# A minibinder for a flavin reductase like domain

The binder covers a patch of the target where a short helix lies beside strands and loops, mixing exposed hydrophobic side chains with charged ones. The target is a flavin reductase like domain-containing protein from Actinomycetota.

Target sequence: MPSPDPDTFRTAMASLPTGVTIVATSGDDGPAGATANAVTSLSIDPMLMLACLDRGSRTLLAVQAADRFSVSVLHDGQEGVARSFATKAPVAEKWAGVAWSERDGLPAIDDALLWVACDLQDVIAAGDHVILTGAVTDLATASGVPLVFHGGDYQPLG

Starting binder: SDQEKVEALQEFWFQVVDQEAADGPEGPRFVAMREAFAATAERVLGEVTSPEHQRVVERSMRRLA

The predicted pose of the binder on its target:
């Protein structure tokens, strides 16, 4: 049986609303990060996060080298951050254009609704992406309206 | 460079994964590639000098377990 073509699949997946995050880590050459919308809580006991990165992501090797990563969940005013970290622009340029700080040795996008610190557990190749699982070590929350990716576009919830 | 070696090792790992998807976990080409990957990872571990790169290689080797 022929499967759907990639464009049909991509269009259909736009019906699935997601939060928008920056998956990031700190390394010897400064922070690295990438926009990710395939991110979820995975488990409560133990507390685990799941995040997917493209095989070609420069953040993937950085996360493995650091053995840690953070997840910053973006609010509706942060579409620009989401678009910037989805590009192949030089890493230093991305971070220079964003308000961020370090918390517990990991990057935190300023004003994000949620920041989660993780110790890296599993790295699982699956098709053109890699699944990261992380054991939660710390988190922080803030009030606000989430940024949502739905219908092929960024929008506020509601 | 050490970065280039680590990048190449990760690309090889993706090839091993793709071979497993193609002919299964007991397929002779997959088994041969997994063995070649293990030997390559061991060699790269002996060549890279930074702790950062050593961690990446060591993590790659554990995936063979």

All structures and binding effects here come from calculation, and only experiments could confirm them. Each round mutates the binder, starting from the best version so far, called the working design.

## The helix and strand faces

Round 1. What does Val6Ile + Gln10Leu + Asp18Glu + Arg59Ile do? In the binder's first helix, Val6 touches target Leu61, Gln10 hydrogen-bonds to target Gln64, and Asp18 pairs with target Arg55. In its third helix, Arg59 pairs with target Asp67.

Prediction: The calculation strongly disfavors the set and finds no reliable pose. Lost polar contacts may contribute, but no single mutation can be blamed.

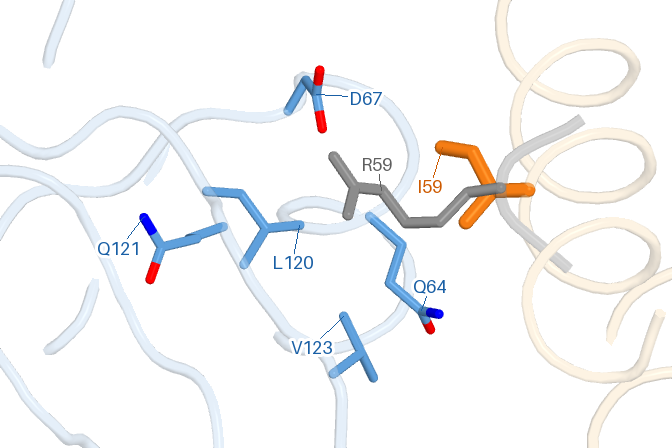
Arg59Ile near target Gln64, Asp67 and Val123, with the old side chain gray, the new one orange and target residues blue. Only one of the repeated predictions is pictured each time, with dashes for its possible hydrogen bonds; a bond that most other predictions lack is treated as absent in the text.

Round 2. How does Phe14Leu fare? The first-helix ring rests against target Arg55, Ala125 and Val130.

Prediction: Binding is expected to be much worse, with no dependable placement. Leucine is hydrophobic too, but probably cannot cover this surface as a broad ring does.

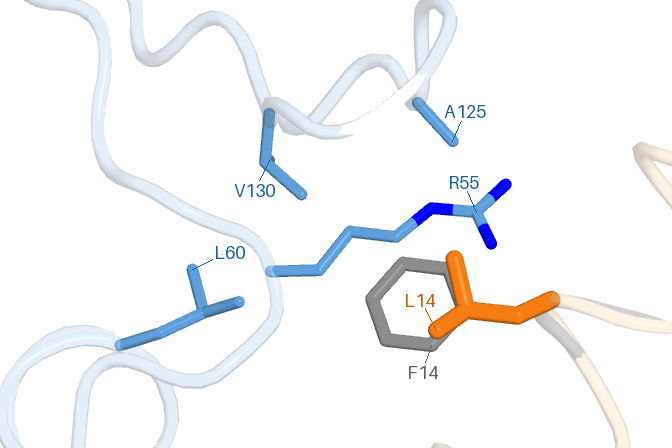
Phe14Leu, overlaid on the earlier pose, by target Arg55, Ala125 and Val130.

Round 3. What about Arg59Trp? Besides pairing with target Asp67, the arginine lies against target Gln64 and Leu120 and hydrogen-bonds to the Gln121 backbone.

Prediction: Tryptophan is favored by the calculation and joins the working design. It packs against target Gln64 and Val123, while binder Glu7 gains a salt bridge to target Arg58. A large ring's packing apparently outweighs the lost charge pair.

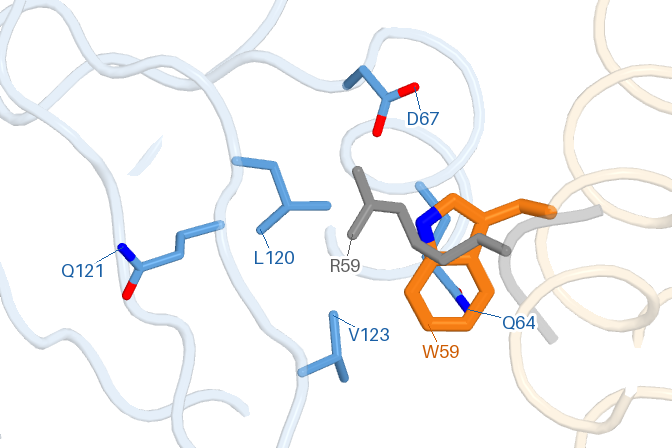
Arg59Trp among target Gln64, Asp67, Leu120 and Val123.

## A binder loop and the polar contacts

Round 4. Does Gly27Ser matter? This binder loop residue has no lasting contact with the target.

Prediction: The score is essentially unchanged, and glycine stays. Serine also makes no steady contact, which probably explains the tie.

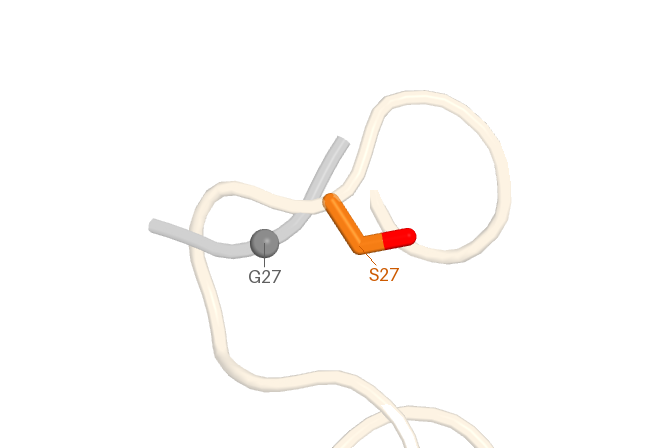
Gly27Ser, with no target residue close enough to draw.

Round 5. What follows from Gln10Asn? The glutamine touches target Leu61 and hydrogen-bonds to target Gln64.

Prediction: The variant is predicted to bind worse and is dropped. The shorter amide keeps both contacts, so they do not explain the decline.

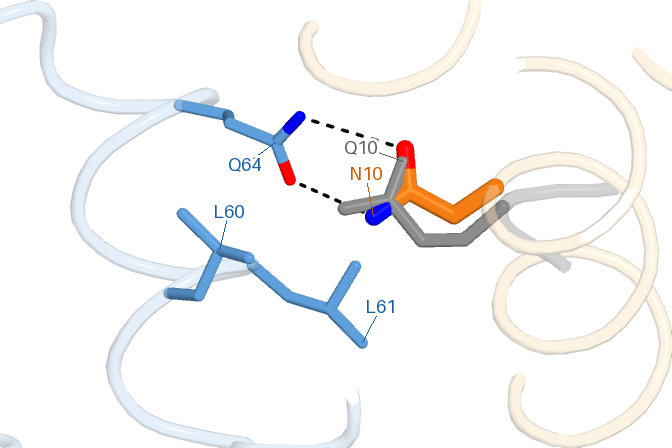
Gln10Asn beside target Leu60, Leu61 and Gln64.

Round 6. How does Glu7Lys + Glu52Val + Arg55Tyr + Arg63Asn compare? Binder Glu7 pairs with target Arg58. On the third helix, Glu52 hydrogen-bonds to the backbone of target Asp28, Arg55 pairs with that aspartate, and Arg63 pairs with target Asp122.

Prediction: This set is far inferior by the score, and its pose is uncertain. Removing several complementary charges together is a plausible cause.

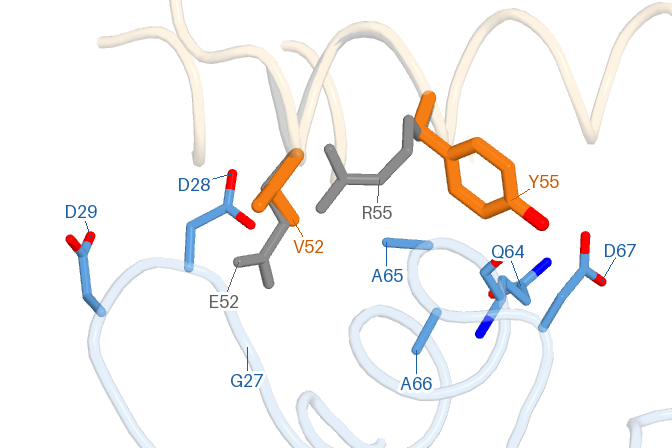
Glu52Val + Arg55Tyr, overlaid on the earlier pose, near target Asp28, Asp29 and Ala65.

## Around the target's Arg58 and Leu61

Round 7. What comes of Gln3Glu + Glu7Arg + Gln10Asn + His53Tyr? Binder Gln3 grazes target Arg58 and Leu61, Glu7 pairs with Arg58, and Gln10 bonds to target Gln64. Third-helix His53 has no steady partner.

Prediction: The combination is expected to help, and all four mutations carry forward. Glu3 takes over the salt bridge to target Arg58, Arg7 reaches the target's Gly56 backbone and Leu61, Asn10 bonds to Gln64, and Tyr53 touches Leu61. Binder Glu11 also gains a salt bridge to target Arg55. Credit belongs to the set: Gln10Asn was disfavored alone, so its companions may offset it or change its setting.

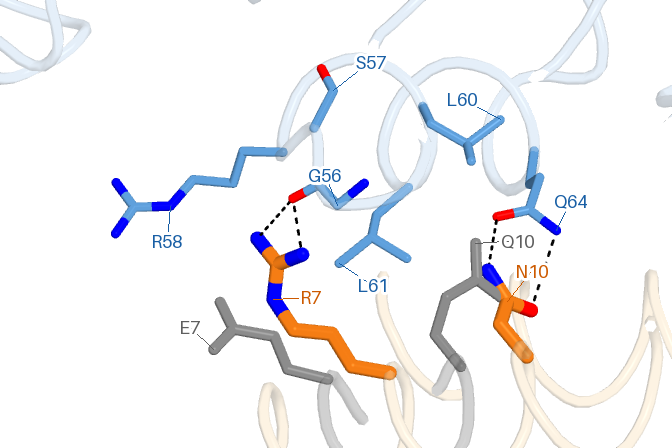
Glu7Arg + Gln10Asn near target Gly56, Arg58, Leu61 and Gln64.

Round 8. What is the effect of Glu3Ala + Arg7Val + Asn10Val + Glu52Gln? The existing side chains make polar contacts with target Arg58, Gly56, Gln64 and Asp28, respectively.

Prediction: The mutations are expected to hurt badly, and no convincing pose emerges. Alanine and valine cannot make the first helix's side-chain hydrogen bonds, which may be responsible.

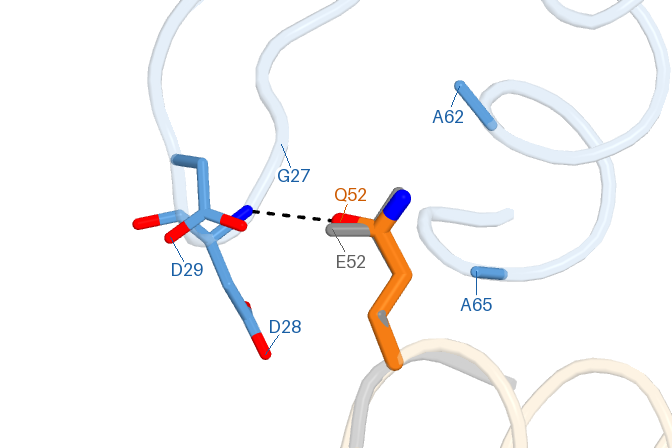
Glu52Gln near target Asp28, Asp29 and Ala65.

Round 9. Where does Glu3Gln + Glu11Met + Phe14Ile + Val56Ile lead? The glutamates pair with target Arg58 and Arg55. Phe14 covers target Val123, Ala125 and Val130, while third-helix Val56 meets target Leu61, Gln64 and Ala65.

Prediction: Much weaker binding is predicted, without a trustworthy pose. Losing the ring echoes round 2, though the neutralized charges or bulkier Ile56 could also matter.

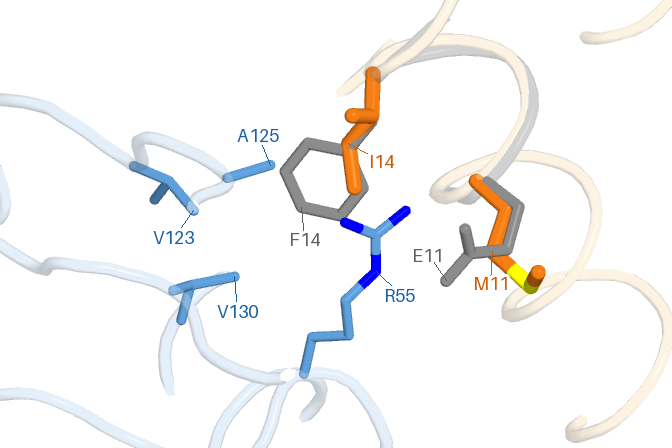
Phe14Ile + Glu11Met, overlaid on the earlier pose, by target Arg55, Val123, Ala125 and Val130.

Round 10. And Glu3Arg + Arg7Met + Glu11Lys + Arg62Gly? Binder Glu3 and Glu11 pair with the target's arginines, Arg7 bonds to the target's Gly56 backbone, and third-helix Arg62 pairs with target Asp67.

Prediction: The calculation heavily disfavors this variant and cannot place it with confidence. The reversed charges likely repel the target's arginines, and glycine may loosen the helix.

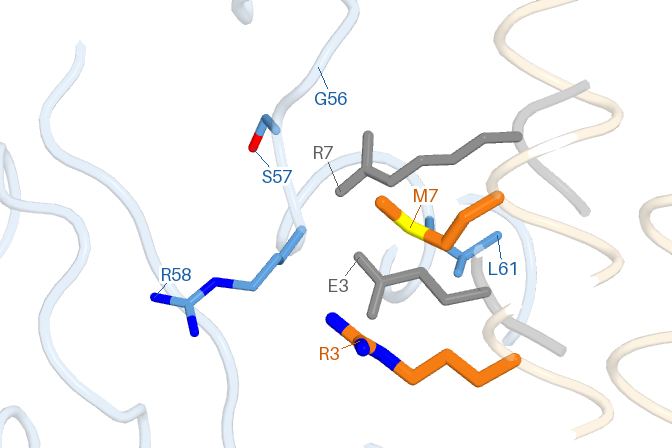
Arg7Met + Glu3Arg near target Gly56, Arg58 and Leu61.

## Arginines along the rim

Round 11. What does Arg63Leu change? The binder arginine now pairs with target Asp67 and hydrogen-bonds to the target's Gln121 backbone.

Prediction: Leucine is far inferior by the score. It packs against target Val123 but replaces neither polar contact, suggesting that this acidic neighborhood prefers a positive side chain.

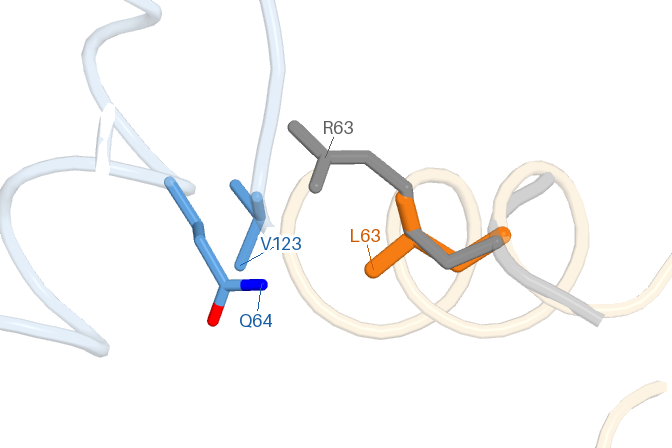
Arg63Leu near target Gln64 and Val123, with the old binder overlaid on the new pose.

Round 12. How does Arg7Leu compare? The binder arginine bonds to the target's Gly56 backbone and touches Leu61, close to the like-charged target Arg58.

Prediction: The calculation rates the two about equally, so arginine remains. Leucine still packs against target Gly56 and Leu61; relief from repulsion may balance the lost hydrogen bond.

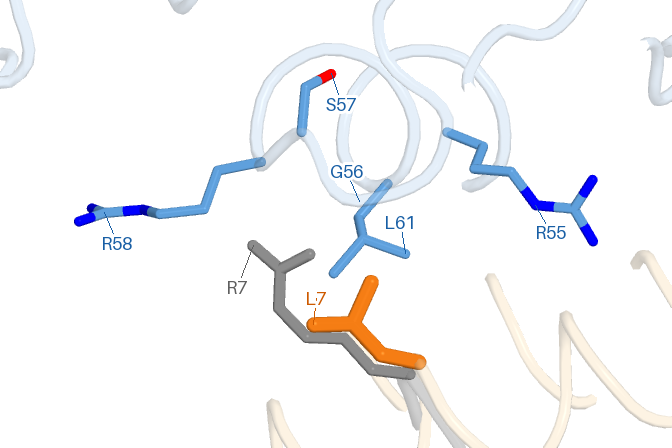
Arg7Leu beside target Gly56, Arg58 and Leu61.

## The first helix, from Gln64 to the target's strands

Round 13. What happens with Trp13Phe? The binder tryptophan only brushes target Val123.

Prediction: Phenylalanine is predicted to bind better and enters the working design. Its own contact is just as faint, so the benefit may be indirect. Binder Phe14 regains target Arg55, Arg63 moves from target Asp67 and Gln121 toward Asp122, and Tyr53 leaves target Leu61.

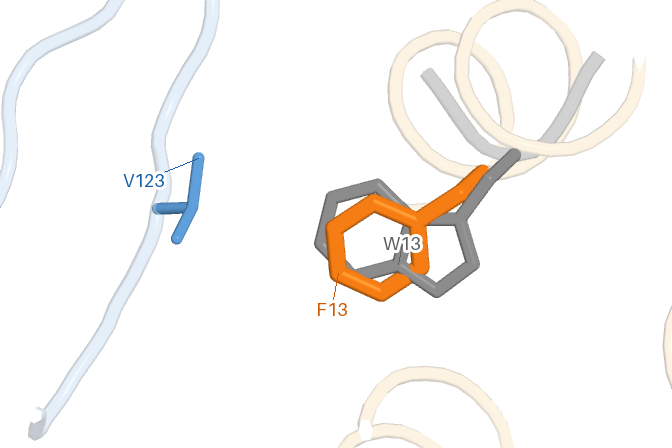
Trp13Phe next to target Val123.

Round 14. What does Asn10Ser do? The binder asparagine hydrogen-bonds to target Gln64.

Prediction: Serine is expected to hurt greatly. It holds no steady contact, the binder shifts, and binder Glu11 loses its salt bridge to target Arg55. Serine is probably too short to reach the partner that both amides reach.

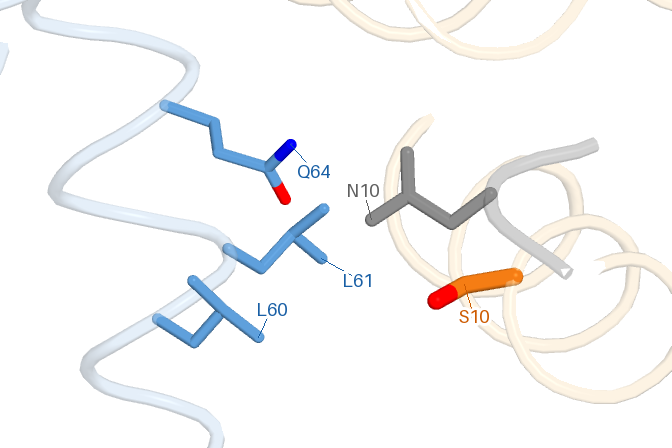
Asn10Ser near target Leu60, Leu61 and Gln64.

Round 15. How does Glu11Asp + Phe13Leu + Phe14Asn + Glu52Ala fare? Binder Glu11 pairs with target Arg55, Phe13 brushes target Val123, Phe14 covers the hydrophobic strand surface, and Glu52 contacts target Asp28 and Ala65.

Prediction: Far worse binding is predicted. In a shifted pose, Asp11 and Leu13 lack steady partners, Asn14 touches only target Arg55, and Ala52 only target Ala65. Lost hydrophobic cover is a likely contributor, though it is not isolated here.

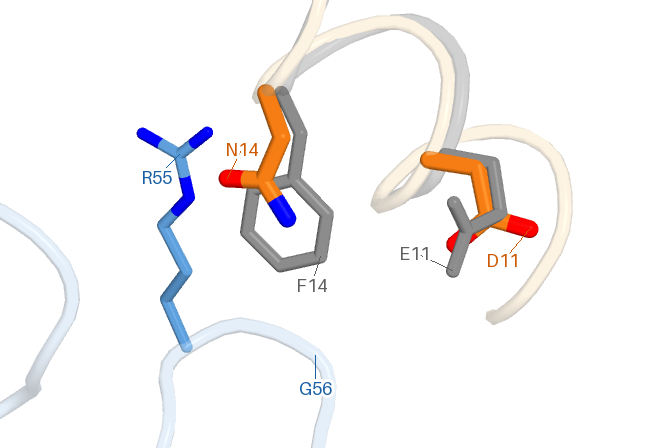
Phe14Asn + Glu11Asp near target Arg55 and Gly56, with the old binder overlaid on the new pose.

Round 16. What about Val17Gln? This first-helix valine currently has no steady target contact.

Prediction: The calculation sees no real difference, and valine is kept. Glutamine hydrogen-bonds to the backbone of target Val123, but that bond may merely replace one with water.

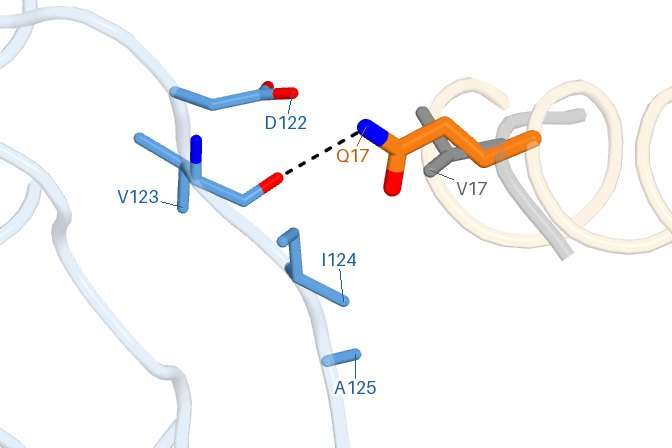
Val17Gln beside target Asp122, Val123, Ile124 and Ala125.

## What this surface asks of a binder

The best design, from round 13, carries Gln3Glu + Glu7Arg + Gln10Asn + Trp13Phe + His53Tyr + Arg59Trp. It is far superior to the start by the score, and its interface is modelled with confidence.

Final binder: SDEEKVRALNEFFFQVVDQEAADGPEGPRFVAMREAFAATAERVLGEVTSPEYQRVVEWSMRRLA

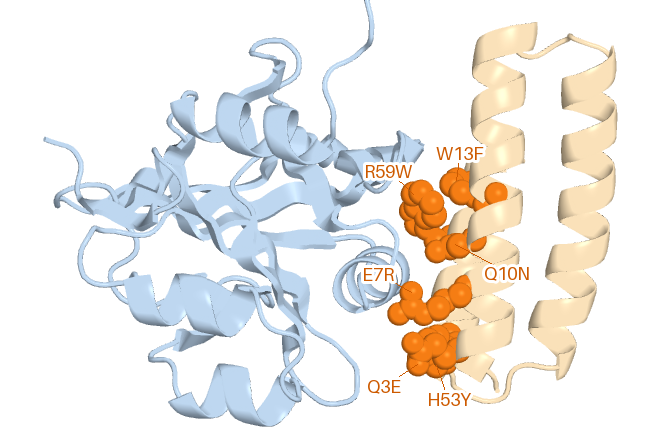
The final complex, with the target pale blue, the binder pale orange and side chains that differ from the start as orange spheres.

The predictions favor aromatic rings at two binder positions: Phe14 over target Val123, Ala125 and Val130, and Trp59 between target Gln64 and Val123. They also favor an amide at position 10 that reaches target Gln64, positive Arg63 near the target's aspartates, and phenylalanine over tryptophan at 13.

The favored design also sets binder Glu3 and Glu11 against target Arg58 and Arg55, binder Arg55 and Arg62 against target Asp28 and Asp67, and binder Val56 against the target helix. Mutations at these positions come only in groups, so their individual worth is less certain. Binder positions 7, 17 and 27 tolerate the single substitutions tried.

The calculations argue against giving up the ring at 14, shortening position 10 to serine, placing leucine at 63, or removing several charge pairs at once.